# Designing a minibinder for a DUF1801 domain-containing protein

The target is a DUF1801 domain-containing protein from *Pedobacter kyonggii*.

Target sequence: MQPSVNTPEEYLNSLPEERKAPVSKLRNTILDNLPAGFEEQITYGMLGYVIPLGLYPAGYHCTPEQALPFINIGSQKNFIVMHHLGLYTFTDLLVWFQAEYPKHSKYKLDMGKGCVRFKKPDDIPYVLIAELIRKITPEQWIEQYEKVYKRKG

Starting binder sequence: GLDNLYFDEYIFFAFYVLKKKGIDNEELLDLFYEYLMVEDEKELKKIEKKIAKLFKEKFGIDYEKGLKKFQ

Modelled complex:
């Protein structure tokens, strides 16, 4: 079932005025750097970046009719959020991101379990995020996803 | 089970339920984001119980039963 917004433009238009520009810039950073094969959809009530069912028909194991998620971004009450499943599931990617973050922001990385919170929208490190977004292809994400879940007992 | 918590099924299941059902509840969202940031296992279990209780009492949803299907 779709949320109350159906398109990225509807989502962006629904945001508080002060959140529209930074979320739009984060969206464009992702779109400009996202490897071929990922697709933008509204998922979980926010902007989502997924492997479409046409490429991975198995979908998300918990809800197989849903495309396999990878990234979500959105505006929450007190922060802009980026959920990035690669940061949660690839240890080397996490270590790299944590080491690079202080080079790009004067604020400490506010992150847990693949969820990055940007409490200061004017200090989102778009250059670092662009680098992050380029790191994982759909093939690499599918392989890691299946490794984690196909090896579960 | 607990070995495979590296994939954040807890938060994705939460967003799936909240957004698919049209639930806009700030207390639940605050608890989920707190859960993502806390590392102490005892505190995590307390937050899990608060989440489950809130879902059941306010929305009639058995959150823990649904979460087992994700695992």
């Amino acid at each position: 079932m779709q949320p109350s917004v159906n398109t990225p433009e509807e989502y962006l238009n629904s945001l508080p005025e002060e959140r529209k520009a930074p979320v739009s810039k984060l969206r464009n950073t992702i779109l400009d750097n996202l490897p071929a094969g990922f697709e933008e959809q509204i998922t979980y009530g926010m902007l989502g970046y997924v492997i479409p069912l046409g490429l991975y028909p198995a979908g998300y194991h918990c809800t197989p009719e849903q495309a396999l998620p990878f990234i979500n971004i959105g505006s929450q009450k007190n922060f802009i959020v980026m959920h990035h499943l690669g940061l949660y599931t690839f240890t080397d990617l996490l270590v790299w991101f944590q080491a690079e973050y202080p080079k790009h922001s004067k604020y400490k990385l506010d992150m847990g379990k693949g969820c990055v919170r940007f409490k200061k929208p004017d200090d989102i490190p778009y250059v670092l995020i662009a680098e992050l977004i380029r790191k994982i292809t759909p093939e690499q994400w599918i392989e890691q996803y299946e490794k984690v879940y196909k090896r579960k007992g | 089970g607990l070995d495979n918590l590296y994939f954040d099924e807890y938060i994705f299941f939460a967003f799936y339920v909240l957004k698919k059902k049209g639930i806009d509840n700030e207390e639940l969202l605050d608890l989920f984001y707190e859960y993502l940031m806390v590392e102490d296992e005892k505190e995590l279990k307390k937050i899990e119980k608060k989440i489950a209780k809130l879902f059941k009492e306010k929305f009639g949803i058995d959150y823990e039963k649904g979460l087992k299907k994700f695992q």

Every structure and binding effect described here is a computer prediction, not a measurement.

## The binder's first and second helices

What happens with histidine in place of Phe7 in the binder's first helix and tyrosine in place of Leu36 in its second? The pair underperforms in silico against the reference, the best design so far, which here is the starting binder. Phe7 rests against the target's Tyr60, Leu85 and Tyr88, and Leu36 against its Lys113 and Cys115. The variant has no reliable pose, so the blame cannot be divided.

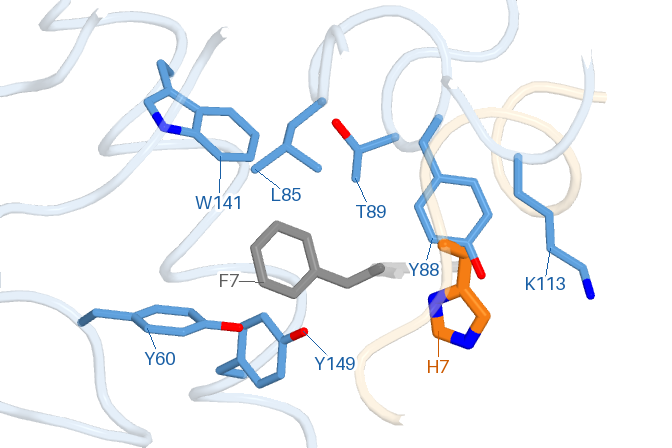
Histidine in place of Phe7, overlaid on the earlier pose near target Tyr60, Leu85 and Tyr88, with the old side chain gray, the new one orange and target residues blue. In every panel, a dashed line is a polar contact in that particular model; some don't hold up in repeat predictions, and the text doesn't count them.

How does the binder fare with serine in place of Tyr6 in the first helix and threonine in place of Tyr33 in the second? The predicted effect is neutral, and the reference stays. Tyr6 only grazes target Tyr88, and serine finds no steady partner. Tyr33 lies against target Gln76, Phe79, Val81, His83 and Cys115, hydrogen bonding to Gln76 and His83. Threonine keeps the Gln76 bond and touches Phe79 and Arg117. The pose shifts, and a new hydrogen bond from binder Asp30 to Gln76 may help offset the lost ring.

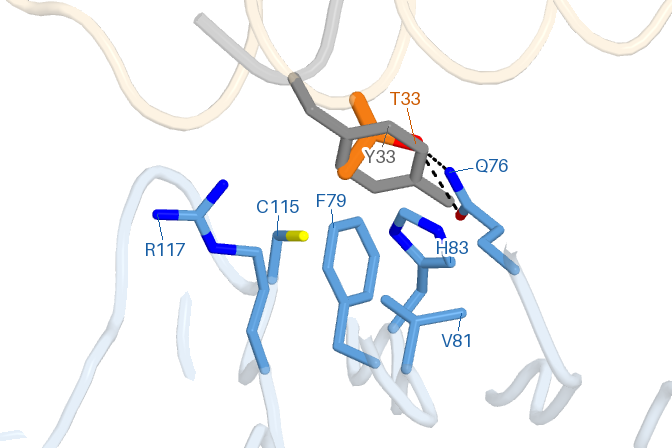
Threonine in place of Tyr33, with target Gln76, Phe79, His83 and Arg117.

What does tryptophan in place of Leu29 do in the second helix? Its predicted effect is negative, and it is set aside. Leucine just brushes target Gln76, while the tryptophan variant cannot be placed with confidence, leaving no contacts to explain the result.

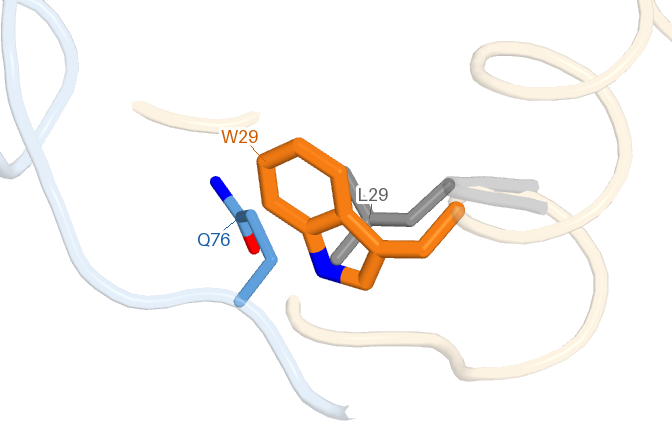
Tryptophan in place of Leu29, overlaid on the earlier pose beside target Gln76.

## Around the target's Tyr44 and His83

What comes of phenylalanine in place of Tyr10 and asparagine in place of Phe15, both in the first helix? Together they outperform in silico, giving a new reference. Tyr10 has no steady partner, whereas Phe10 meets target His83. Asn15 gives up Phe15's packing against target Tyr44, Met46 and His83, and only skims Tyr44. The binder shifts, bringing its Tyr6 against target Lys113. The helix seems to meet the target through different rings, though neither replacement can be credited alone.

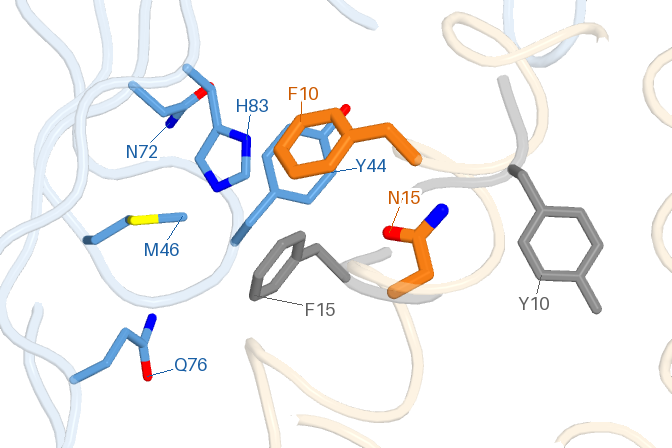
Phenylalanine in place of Tyr10 and asparagine in place of Phe15, with target Tyr44, Met46 and His83.

Further along that helix, what about valine in place of Leu18? The predicted effect is positive, and valine is carried forward. Leucine makes only glancing contact with target Tyr44, Met46 and Gln76; valine settles against Met1, Pro3 and Tyr44. The pose moves again, and binder Phe7 trades target Tyr60 for Tyr44. The shorter side chain may let the helix sit more snugly.

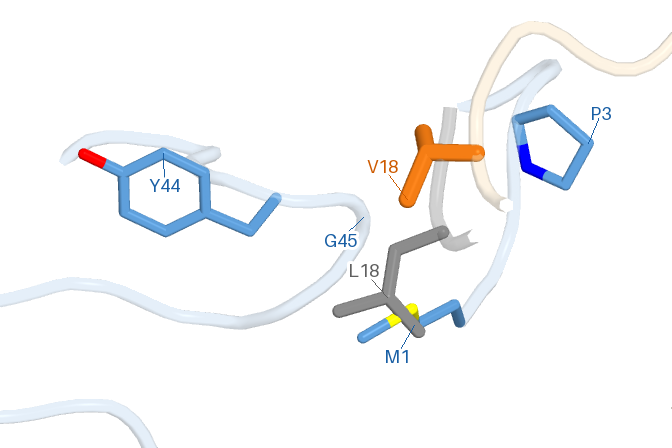
Valine in place of Leu18 near target Met1, Pro3 and Tyr44, with the old binder overlaid on the new pose.

## Across the binder's helices

How does the second helix respond to leucine in place of Glu26 and alanine in place of Leu36? This variant underperforms in silico by a wide margin and is dropped. Glu26 forms a salt bridge with target Lys77, and Leu36 covers target Lys113 and Cys115. Leucine has no charge and alanine little reach, so either loss could matter, but no dependable pose emerges to show which.

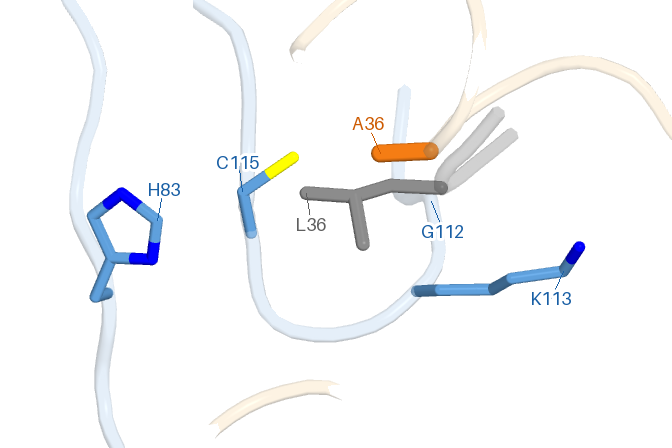
Alanine in place of Leu36, with target Lys113 and Cys115.

What follows from threonine in place of Ala14 in the first helix and glutamate in place of Lys46 in the third? The pair outperforms in silico and becomes the reference. Ala14 touches target Met1, while the larger Thr14 leans on target Tyr44. Binder position 46 has no steady target contact with either charge. The new packing could explain the gain, but an indirect effect of the charge reversal cannot be excluded.

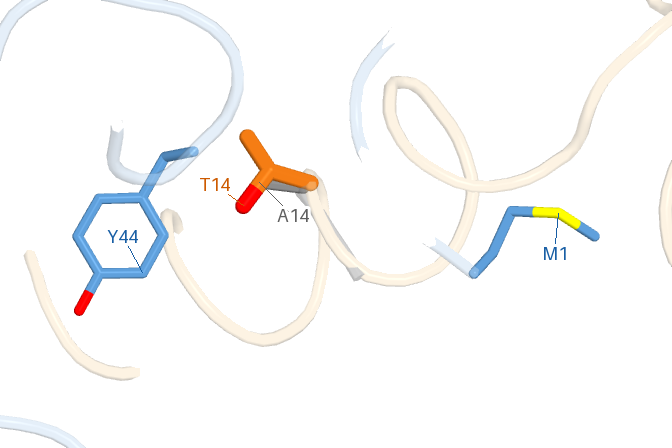
Threonine in place of Ala14, with target Met1 and Tyr44.

## The N-terminal loop and the core contacts

What if the binder has glutamine in place of Asn4 in its opening loop and asparagine in place of Phe10 in the first helix? The predicted effect is strongly negative, so the reference holds. Asn4 makes a backbone hydrogen bond to target Tyr88, and Phe10 lies against target Tyr44 and His83. A small amide is probably a poor substitute for a ring among rings, although the paired change and uncertain pose leave that unproven.

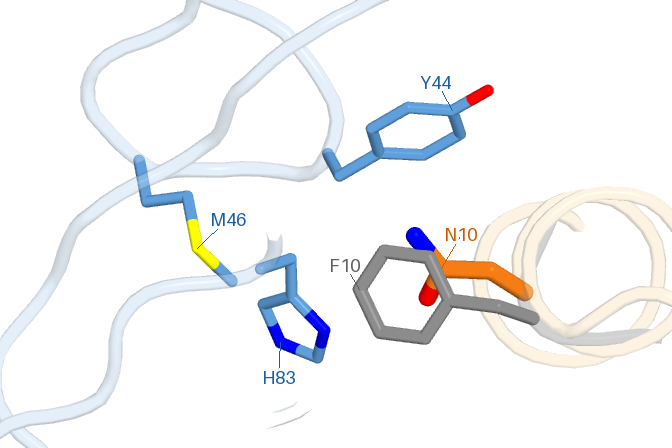
Asparagine in place of Phe10, with target Tyr44, Met46 and His83.

In the same loop, how does phenylalanine in place of Asp3 fare? It underperforms badly in silico and is not kept. Neither side chain has a steady target partner, and elsewhere binder Leu36 loses its contact with target Lys113. The local contacts do not explain so large a drop.

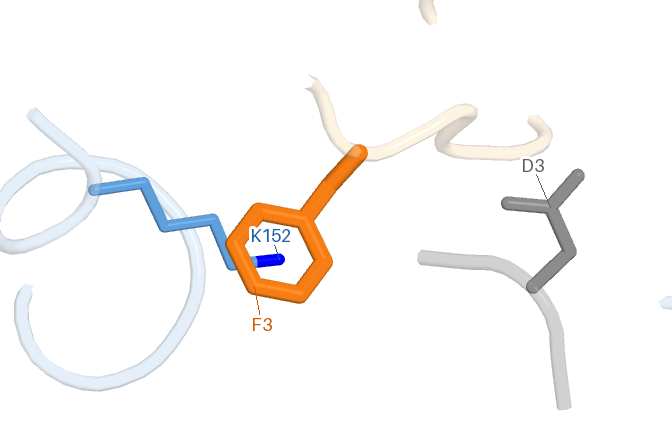
Phenylalanine in place of Asp3 near target Lys152, with the old binder overlaid on the new pose.

What is the effect of glutamate in place of Leu36 in the second helix with serine in place of Phe70 in the fourth? The prediction is sharply negative, and both are discarded. Leu36 sits on target Lys113 and Cys115, and Phe70 on target Cys62 and Thr63. Two nonpolar contact residues turn polar at once, and the binder has no trustworthy pose. Any attraction between glutamate and Lys113 seems too little to compensate.

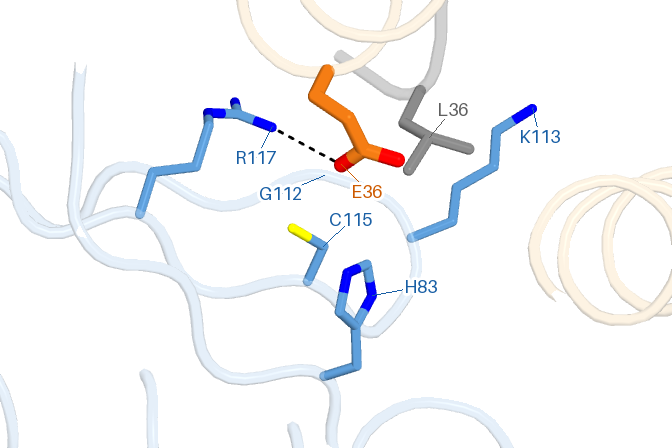
Glutamate in place of Leu36, with target Lys113, Cys115 and Arg117.

And leucine in place of Phe10 in the first helix, with histidine in place of Tyr33 in the second? In silico this pair greatly underperforms the reference, which stands. Phe10 and Tyr33 both press on target His83, and Tyr33 also hydrogen bonds to it. Smaller side chains may leave that shared patch poorly covered, but the pose is too uncertain to confirm this.

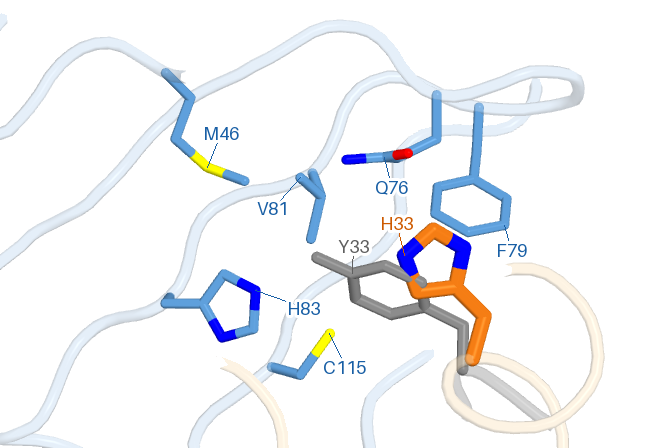
Histidine in place of Tyr33, overlaid on the earlier pose near target Gln76, Phe79, Val81 and His83.

## The start of the first helix

What does tyrosine in place of Phe7 bring to the binder? The predicted effect is negative, and phenylalanine stays. Phe7 now nestles among target Tyr44, Pro69, His83 and Leu85. Tyrosine gains a hydrogen bond to Asn72 and touches Tyr60, but it leaves His83, and binder Asp8 stops packing against Tyr60. The hydroxyl apparently costs more in fit than its bond returns. A preference for a nonpolar ring would also agree with the earlier histidine result.

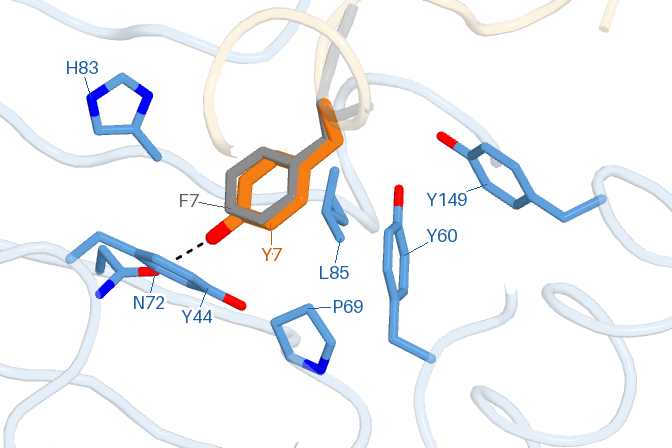
Tyrosine in place of Phe7, with target Tyr44, Tyr60, Asn72 and His83.

Where the loop meets the helix, what happens with isoleucine in place of Leu5 and proline in place of Tyr6? The variant underperforms heavily in silico and is left behind. Leu5's backbone hydrogen bond to target Tyr88 disappears. Tyr6, by now hydrogen bonded to target His83 and packed against Leu85, Tyr88, Lys113 and Gly114, gives way to a proline that reaches only Tyr88. The pose shifts and binder Asp8 loses its bond to target His61. Both replacements restrict the backbone, which may add to the damage.

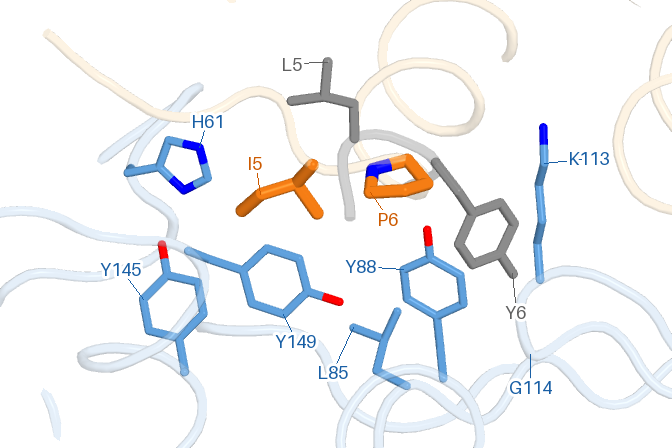
Isoleucine in place of Leu5 and proline in place of Tyr6, with target Leu85, Tyr88 and Lys113.

How do glutamine in place of Asn4 and arginine in place of Tyr6 compare with the reference? Their predicted effect is strongly negative, and neither is retained. Gln4 lacks the backbone bond to target Tyr88 and barely reaches target Lys113. Arg6 keeps only Lys113 among tyrosine's partners, putting like charges together. Tyr6 seems to matter in this pose, although both recent tests also change a neighbor. The neutral round with serine came when it was hardly engaged.

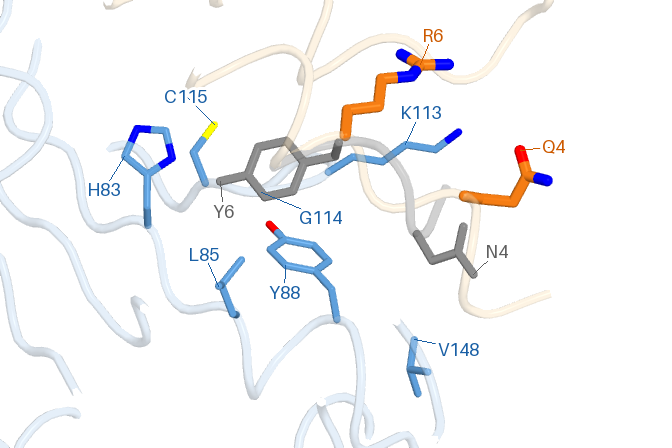
Glutamine in place of Asn4 and arginine in place of Tyr6, with target His83, Tyr88 and Lys113.

## The second helix against the target's strands

On the present reference, what does tryptophan in place of Leu29 do? It outperforms in silico and is carried forward. The broad ring packs against target Gln76, which leucine hardly reaches. Binder Leu2 and Val18 pick up target Val148 and Gly45, respectively, while Asn4 loses its backbone bond to Tyr88. The same replacement underperformed on the starting binder, so the intervening changes may have made room for it.

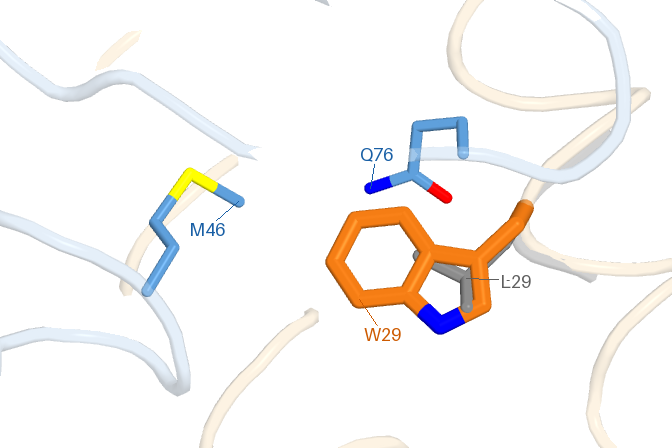
Tryptophan in place of Leu29, with target Met46 and Gln76.

What about lysine in place of Leu36, on its own? The predicted effect is large and negative, so leucine remains. Lysine still touches target Lys113 but loses Cys115, and binder Tyr6 and Asp8 lose their hydrogen bonds to target His83 and His61, respectively. Charge repulsion may contribute. However, the variants with tyrosine, alanine and glutamate here also underperformed, each alongside another change, which suggests that leucine's size and nonpolar shape matter.

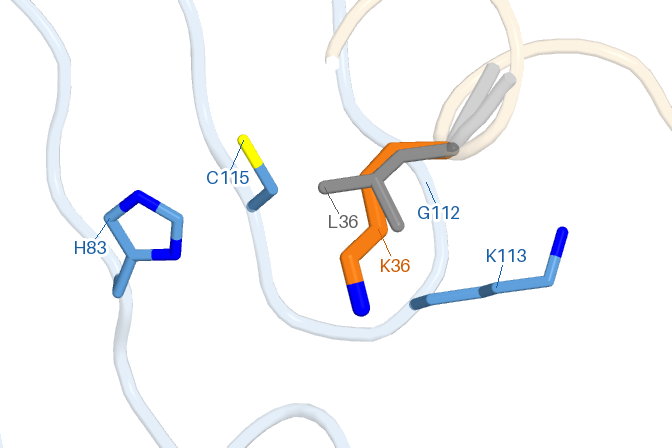
Lysine in place of Leu36, with target Lys113 and Cys115.

What results from tryptophan in place of Leu2 in the opening loop and leucine in place of Tyr33 in the second helix? The pair severely underperforms in silico, leaving the reference unchanged. Leu2 touches target Val148, where tryptophan might be too bulky, and Leu33 cannot supply tyrosine's hydrogen bond to target His83. With no credible pose, either could be responsible.

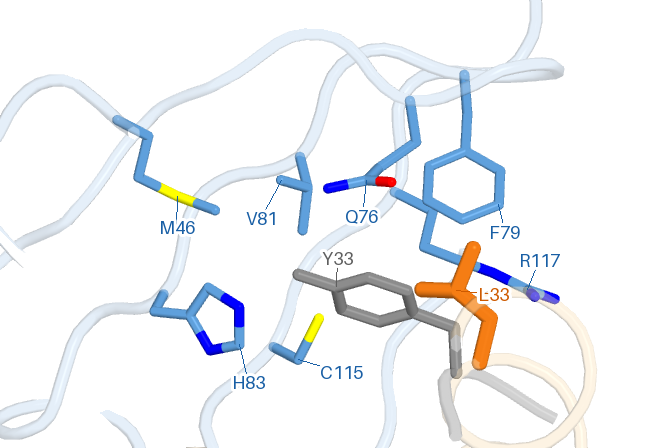
Leucine in place of Tyr33, overlaid on the earlier pose near target Phe79, Val81, His83 and Cys115.

## The interface as a whole

The best design carries Phe10, Thr14, Asn15, Val18, Trp29 and Glu46. It far outperforms the starting binder in silico, and its interface is predicted with confidence.

Final binder sequence: GLDNLYFDEFIFFTNYVVKKKGIDNEELWDLFYEYLMVEDEKELKEIEKKIAKLFKEKFGIDYEKGLKKFQ

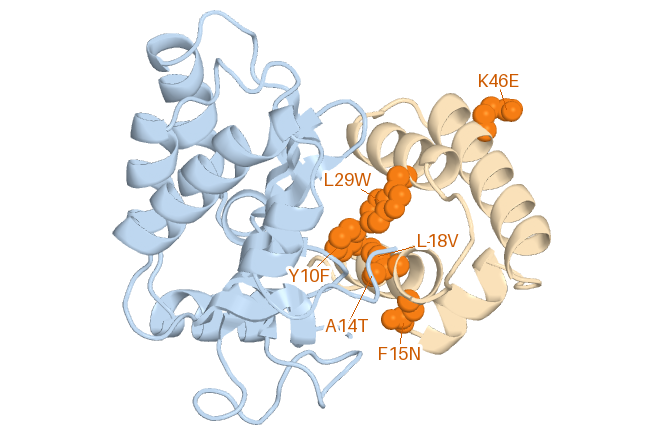
The final complex, with the target pale blue, the binder pale orange and side chains that differ from the start as orange spheres.

The predictions favor a binder that surrounds the target's His83 with aromatic rings: phenylalanines at binder positions 7 and 10, which also cover target Tyr44, and hydrogen-bonding tyrosines at 6 and 33. The case for Phe7 is the most direct, since the others changed only in pairs, and a variant lacking both tyrosines held level in the early design.

Around this center, the modelled interface favors compact threonine and valine at binder positions 14 and 18 against target Tyr44, and leucine at 36 against Lys113 and Cys115. Tryptophan at 29 suits target Gln76, but only in the remodelled binder. Binder Asp8 adds hydrogen bonds to target Tyr60 and His61, while Phe70 covers Cys62 and Thr63.

The predictions argue against a hydroxyl on the ring at binder position 7, positive charge facing target Lys113, phenylalanine at binder position 3, and giving up the central rings once they are engaged.